Scientist: The target is a DUF4325 domain-containing protein from Acinetobacter.

Target sequence: MIKVFSLPYGDLASRTLAVPFRQMLETAFIEDKSSIIELDLKAVQSISESYADELFGILVKEFGVETVLDRMKIINADDYVLESIASVIDRRATNFC

Starting minibinder: HASLEDIRKNLEEAAELLKKGELSDEFFDKIVKDMRDFAKRKGYKGALYAVEIGRKYWKKSKDSHKIGLKFLIYAFNIILYKEND

In silico complex, binder last:
């Protein structure tokens, strides 16, 4: 099953504003462990490190890097946004303490 | 000259070989090279970045080979979505 989510328009900079979206993704990861989560970033102009860490980095901490890479697919994102997300996933994947 | 179909088949084979403990450095490096060349020709910098992370994990240790391959698959999915748009 594929579940599709979108992030809001614009420059995503506030860690606090990322929390509700992370909670939605957490629920999706838990509800159906076999589901694929497609995250549509066409509206995203930029993403700060802090927003990306709150949204994706915490998911990696909670579910593990392998699960996040297996189940989360990023679509329609600009290259800058894709680099930020991959960097955050990498950073959290190497932090076992 | 690897096509997307060639890369997909090789990633699927690599995943099966990894489960068996039989994925060679040579075959992994071939996939990295093919994906790097494809992403560079197309200007897919986000995918290229993820390919290099995958290679980094592969070279770090045998314990991180699975993560390395999963980053290649992640990068391949980026390429697929860009090609379909």
């Amino acid at each position: 099953m594929i579940k599709v989510f979108s992030l809001p328009y614009g420059d995503l900079a506030s860690r606090t504003l990322a929390v509700p979206f992370r909670q939605m993704l957490e629920t999706a990861f838990i509800e159906d462990k076999s589901s694929i989560i497609e995250l549509d970033l066409k509206a995203v102009q930029s993403i700060s490190e802090s927003y990306a860490d709150e949204l994706f980095g915490i998911l990696v901490k909670e579910f593990g890097v392998e699960t996040v890479l297996d189940r989360m697919k990023i679509i329609n994102a600009d290259d800058y946004v894709l680099e930020s997300i991959a960097s955050v996933i990498d950073r959290r994947a190497t932090n076992f303490c | 000259h690897a096509s997307l179909e060639d890369i997909r088949k090789n990633l699927e084979e690599a995943a099966e070989l990894l489960k068996k403990g039989e994925l060679s450095d040579e075959f992994f490096d071939k996939i990295v090279k093919d994906m790097r060349d494809f992403a560079k020709r197309k200007g897919y910098k986000g995918a290229l970045y993820a390919v290099e992370i995958g290679r980094k994990y592969w070279k770090k240790s045998k314990d991180s080979h699975k993560i390395g391959l999963k980053f290649l698959i992640y990068a391949f999915n980026i390429i697929l979505y860009k090609e379909n748009d």

All structures and binding effects discussed here are computed predictions, not measurements.

What happens when the binder takes the replacement Phe71Pro?

Colleague: Computed binding goes down sharply. In the starting design, our baseline, Phe71 on helix 4 rests against the target's Leu69, Ile89 and Asp90. With proline, no reliable complex emerges. Proline removes the aromatic ring and lacks the backbone NH that a helix needs, so both packing and fold may suffer.

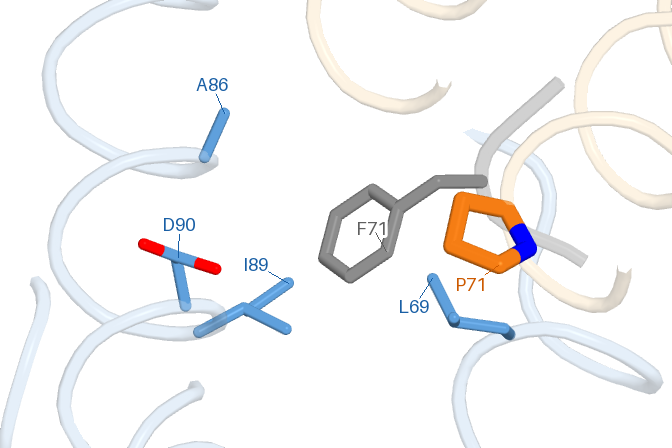
Binder Phe71Pro, with the old side chain gray, the new one orange, and target Leu69, Ala86, Ile89 and Asp90 blue. The close-ups each come from a single predicted structure, whose polar contacts are dashed; the description keeps to bonds found in a majority of the models.

Scientist: How about Tyr49Gln together with Lys82Gly?

Colleague: That candidate underperforms badly in silico. Tyr49, on binder helix 3, lies across the target's Glu83, Ala86 and Ser87, whereas glutamine reaches only Glu83. On helix 4, glycine gives up Lys82's salt bridge to target Asp79. Either the smaller contact surface or the missing charge pair could be responsible.

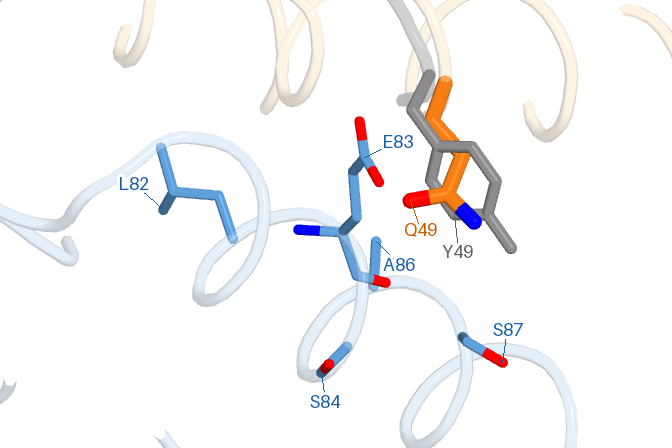
Binder Tyr49Gln beside target Glu83, Ala86 and Ser87.

Scientist: What do Lys66His and Tyr81Lys do?

Colleague: They are predicted to impair binding severely. On binder helix 4, His66 trades a salt bridge with target Glu66 for a hydrogen bond. Further along, Lys81 hydrogen-bonds to target Asn76 but loses tyrosine's packing against Ile75, and binder Phe71 loses touch with target Asp90. The new polar contacts seem poor compensation for what disappears.

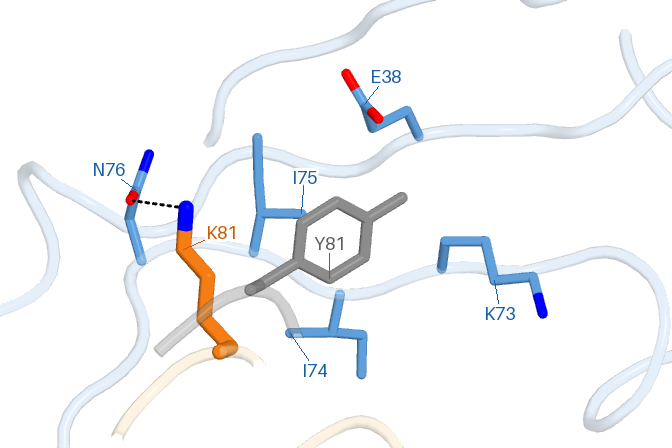
Binder Tyr81Lys with target Lys73, Ile75 and Asn76.

Scientist: And Lys70Ile, also on helix 4?

Colleague: The modelled interface deteriorates greatly. Isoleucine keeps the packing against target Glu66 and Leu69, but the contact with Asp70 goes, salt bridge included. Lysine offers a long hydrocarbon stem with a charged tip, and this acidic patch apparently needs the tip too.

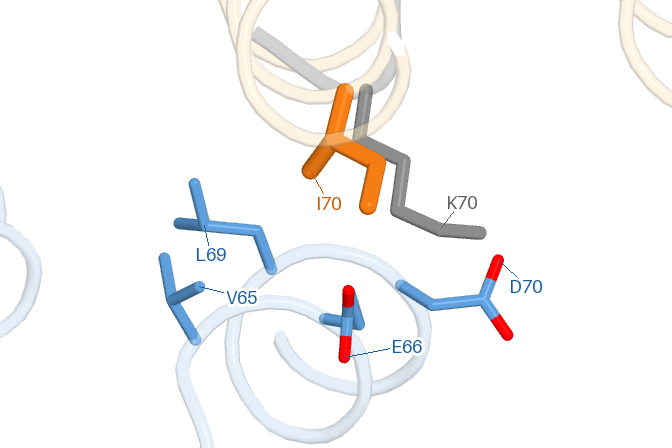
Binder Lys70Ile facing target Val65, Glu66, Leu69 and Asp70.

Scientist: How does the candidate with Tyr74Thr and Ile78Lys fare?

Colleague: It underperforms the baseline in silico by a wide margin. On binder helix 4, Tyr74 ordinarily meets target Leu69, and Ile78 meets Leu82. The candidate cannot be placed with confidence, so its contacts are unknown. Shrinking one side chain and charging the other plausibly spoils the match to these leucines.

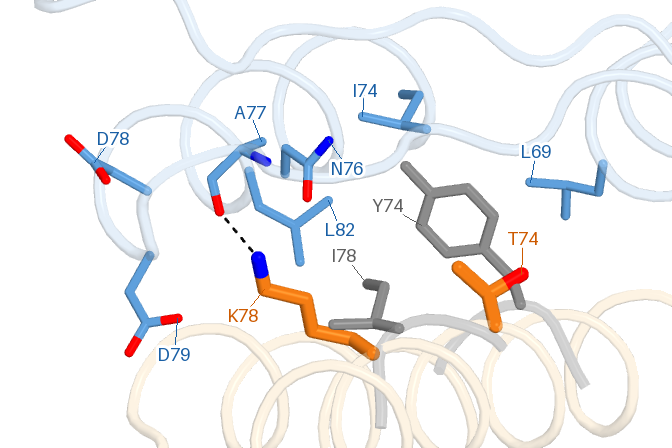
Binder Tyr74Thr and Ile78Lys near target Leu69, Ile74, Asp79 and Leu82.

Scientist: What about Tyr57Gly, on helix 3?

Colleague: Computed binding falls steeply. Binder Tyr57 leans on target Asp90 and hydrogen-bonds to both its side chain and its backbone, while glycine holds no lasting contact. Losing that grip is the likely cause, and glycine's flexibility may also loosen the helix.

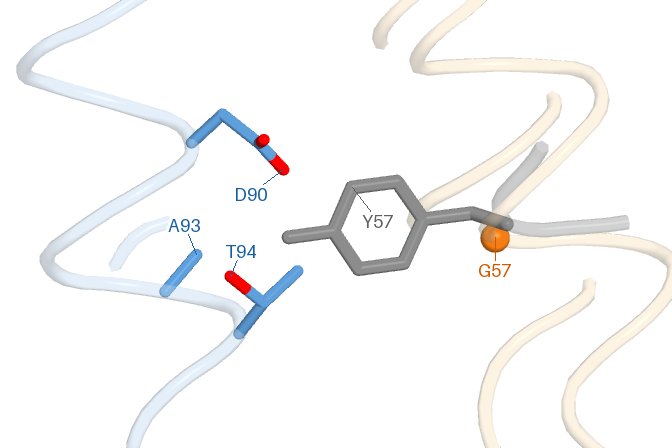
Binder Tyr57Gly opposite target Asp90, Ala93 and Thr94.

Scientist: Suppose the same helix takes Ile53Tyr and Lys56His.

Colleague: The pair is predicted to impair binding heavily. In the baseline, binder Ile53 fits against target Ala86 and Asp90, and Lys56 forms a salt bridge with Asp90. The candidate has no dependable bound arrangement. Tyrosine may be too bulky here, and the shorter, mostly neutral histidine is probably a poor partner for aspartate, but their effects cannot be separated.

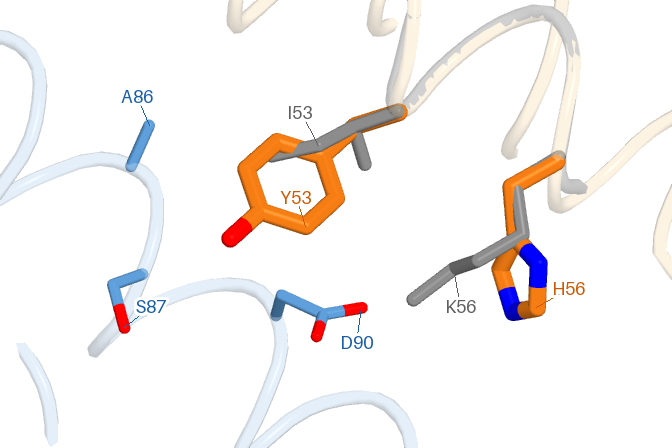
Binder Ile53Tyr and Lys56His alongside target Ala86, Ser87 and Asp90.

Scientist: What comes of Asp63Lys?

Colleague: Computed binding goes up, and this candidate becomes the baseline. Position 63 lies in a binder loop, where neither residue keeps contact with the target, so contacts do not explain the gain. One possibility is that removing a negative charge eases longer-range repulsion from the target's acidic binding face.

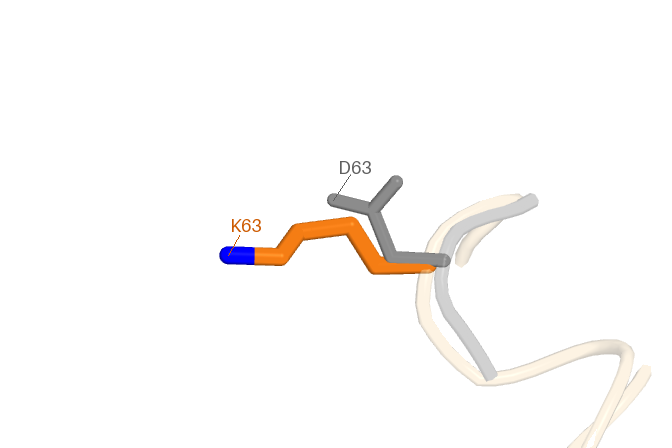
Binder Asp63Lys, with no target residue near enough to draw.

Scientist: And Lys66His by itself, on that baseline?

Colleague: Predicted binding is essentially unchanged, so Lys66 stays. Histidine again sits against target Glu66, with a hydrogen bond in place of the salt bridge. That bridge therefore looks dispensable, which points to Tyr81Lys as the likelier cause of the earlier pair's decline, although the baseline now differs at position 63.

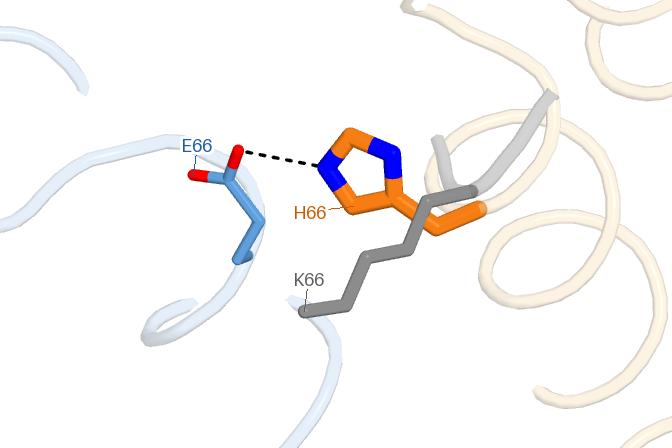
Binder Lys66His next to target Glu66.

Scientist: How does Tyr74Phe compare?

Colleague: It outperforms the baseline in silico and is carried forward with Asp63Lys. In the baseline it replaces, binder Tyr74 touches target Leu69 and Ile74, and phenylalanine keeps those same partners. Only the hydroxyl is removed, so I infer that this nonpolar patch favors a ring with no polar group to bury.

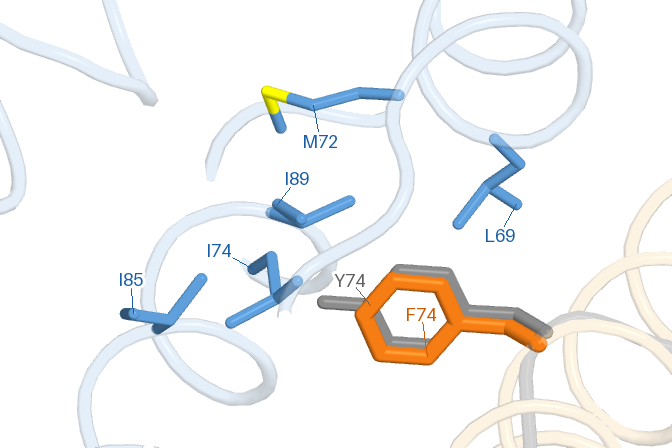
Binder Tyr74Phe among target Leu69, Met72, Ile74, Ile85 and Ile89.

Scientist: What is the result of Tyr57Leu with Phe71Asp?

Colleague: The modelled interface deteriorates drastically, leaving no trustworthy placement for the binder. Leucine cannot supply Tyr57's hydrogen bonds to target Asp90. Aspartate at binder position 71 would bring a negative charge against the target's hydrophobic Leu69 and Ile89, and near Asp90. Either change could account for the loss.

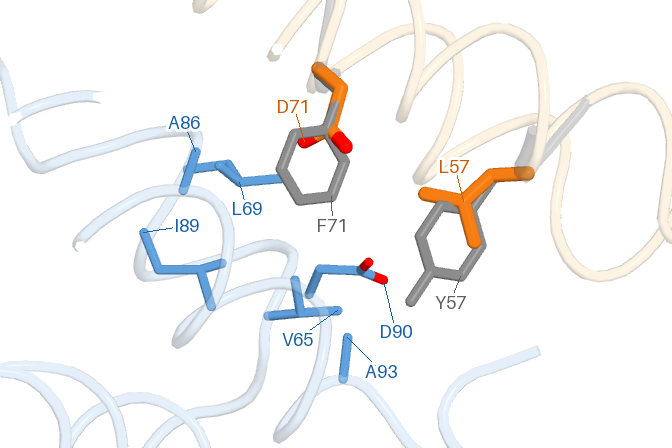
Binder Tyr57Leu and Phe71Asp, laid onto the earlier design's pose, with target Leu69, Ile89, Asp90 and Ala93.

Scientist: And Trp58Tyr combined with Lys66Gly?

Colleague: Computed binding holds about level, and neither replacement is kept. Binder position 58, on helix 3, has no stable contact with either ring. Gly66 only grazes target Glu66, while binder Ile67 picks up packing against that glutamate. Again, the salt bridge at position 66 appears to contribute little.

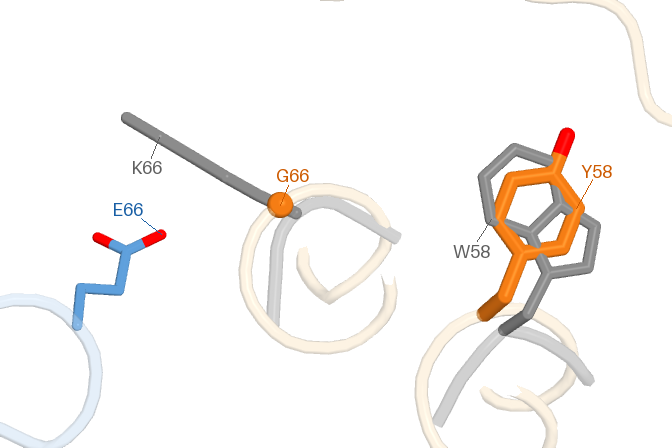
Binder Trp58Tyr and Lys66Gly, shown with target Glu66.

Scientist: What happens with Lys70Glu and Phe71Ile?

Colleague: This candidate strongly underperforms in silico. Its bound position is too uncertain to read contacts from. Glutamate would face target Asp70 with a like charge where Lys70 makes a salt bridge, and isoleucine may not fill the space Phe71 occupies against target Leu69 and Ile89. The result agrees with Lys70Ile, without isolating either replacement.

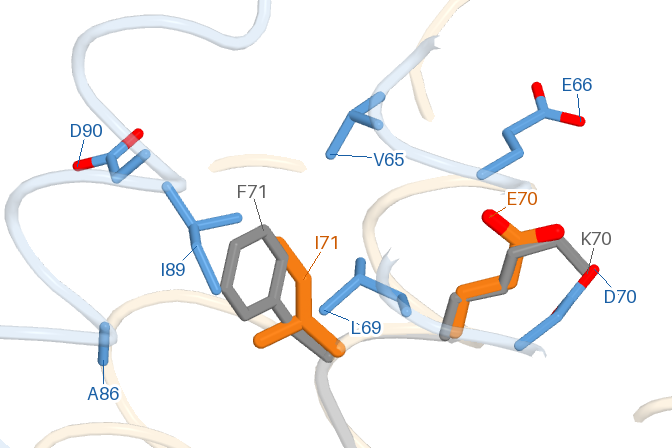
Binder Lys70Glu and Phe71Ile, superimposed on the earlier design's pose, with target Glu66, Leu69, Asp70 and Ile89.

Scientist: How about Lys63Leu plus Lys66Asn?

Colleague: The candidate roughly matches the baseline in silico, so both lysines remain. Binder Leu63 stays clear of the target, as lysine does, and Asn66 merely brushes target Glu66, without a salt bridge. Since leucine is tolerated, the earlier gain at position 63 may owe more to losing aspartate than to adding lysine.

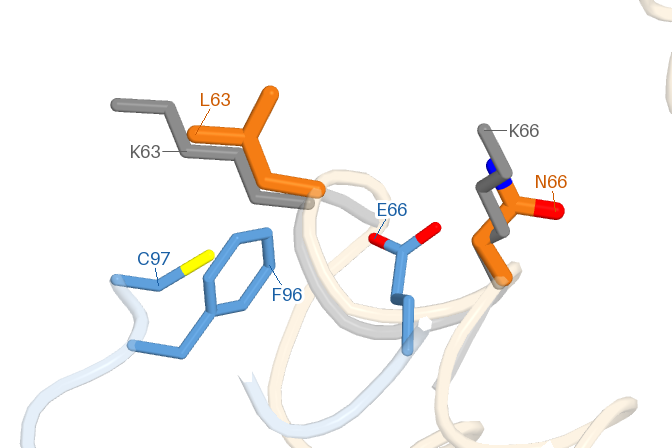
Binder Lys63Leu and Lys66Asn with target Glu66, Phe96 and Cys97.

Scientist: What do Tyr44His and Asp85Asn do together?

Colleague: They are predicted to improve binding, and both join the baseline. Each lies in a binder loop. Position 44 skims target Asp79 before and after, and position 85 has no persistent contact. Elsewhere, binder Lys82 gains a hydrogen bond to the backbone of target Ala77. That bond, or the removal of another negative charge, may help, but neither replacement can be credited alone.

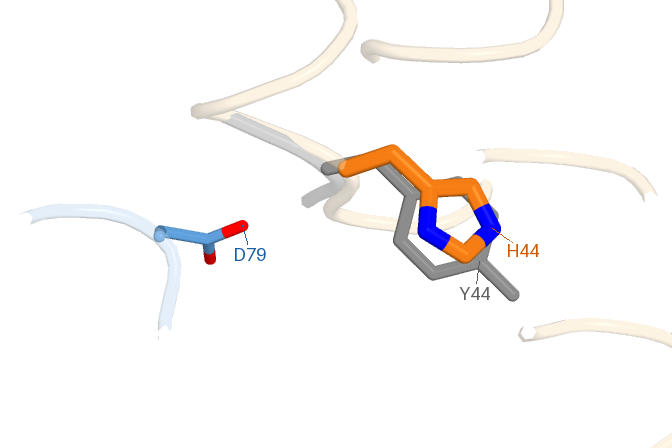
Binder Tyr44His near target Asp79.

Scientist: And Ala50Ile with Tyr57Trp, both on helix 3?

Colleague: The modelled interface improves, and both are kept. Binder Ile50 reaches target Ala86, where alanine makes no steady contact. Trp57 retains a hydrogen bond to target Asp90 and lies against Ala93 and Thr94, giving up tyrosine's packing on Asp90 and its hydrogen bonds to the Asp90 backbone and to Thr94. Binder Phe71 also exchanges contact with target Asp90 for Val65. Broader nonpolar coverage may outweigh the lost bonds, though each replacement's share is unknown.

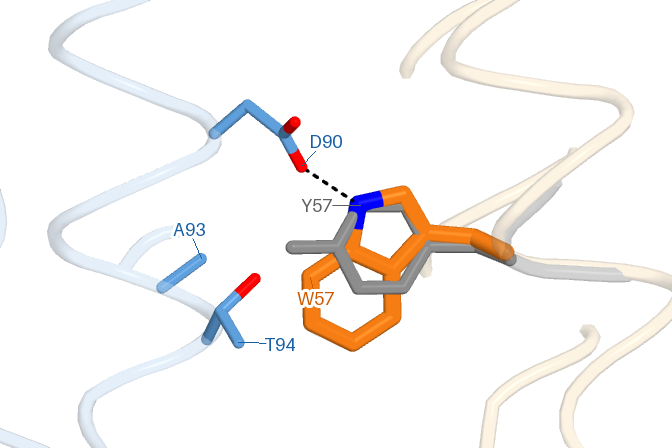
Binder Tyr57Trp beside target Asp90, Ala93 and Thr94.

Scientist: Which design ranks highest overall?

Colleague: That one, which far outperforms the starting design in silico and has a confidently predicted interface. It carries Tyr44His, Ala50Ile, Tyr57Trp, Asp63Lys, Tyr74Phe and Asp85Asn.

Final sequence: HASLEDIRKNLEEAAELLKKGELSDEFFDKIVKDMRDFAKRKGHKGALYIVEIGRKWWKKSKKSHKIGLKFLIFAFNIILYKENN

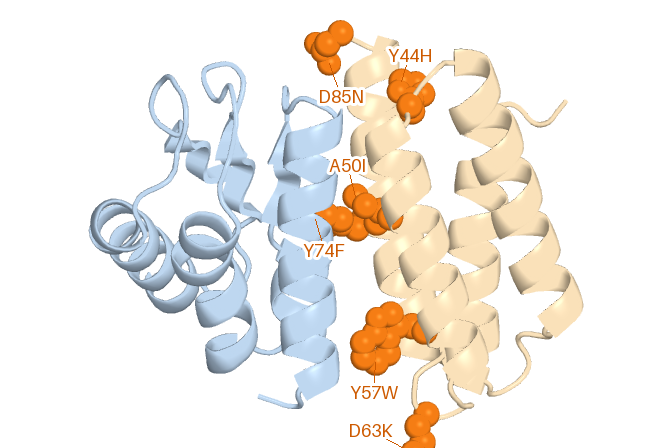
The whole final complex, with the target pale blue, the binder pale orange, and side chains that differ from the start as orange spheres.

Scientist: So what does this target want from a binder?

Colleague: The predictions favor a hydrophobic center edged with positive charge. On binder helix 4, that means phenylalanine at 71 against target Val65, Leu69 and Ile89, and phenylalanine at 74 against Leu69, Met72 and Ile74. Paired replacements also support a nonpolar residue at 78 for target Leu82 and an aromatic ring at 81 for Ile75.

On helix 3, the favored design covers the target helix around Ala86 with Tyr49, Ile50 and Ile53, and has a large aromatic residue at 57 that can donate a hydrogen bond to target Asp90. Binder lysines at 56, 70 and 82 pair with target Asp90, Asp70 and Asp79, respectively, with the clearest evidence for Lys70. Binder position 66 is tolerant, and shedding acidic loop residues appears helpful even without direct contact.

The predictions argue against proline within helix 4, glycine in place of a side chain that anchors the interface, charges on the hydrophobic patch, and any loss of the positive charge facing target Asp70.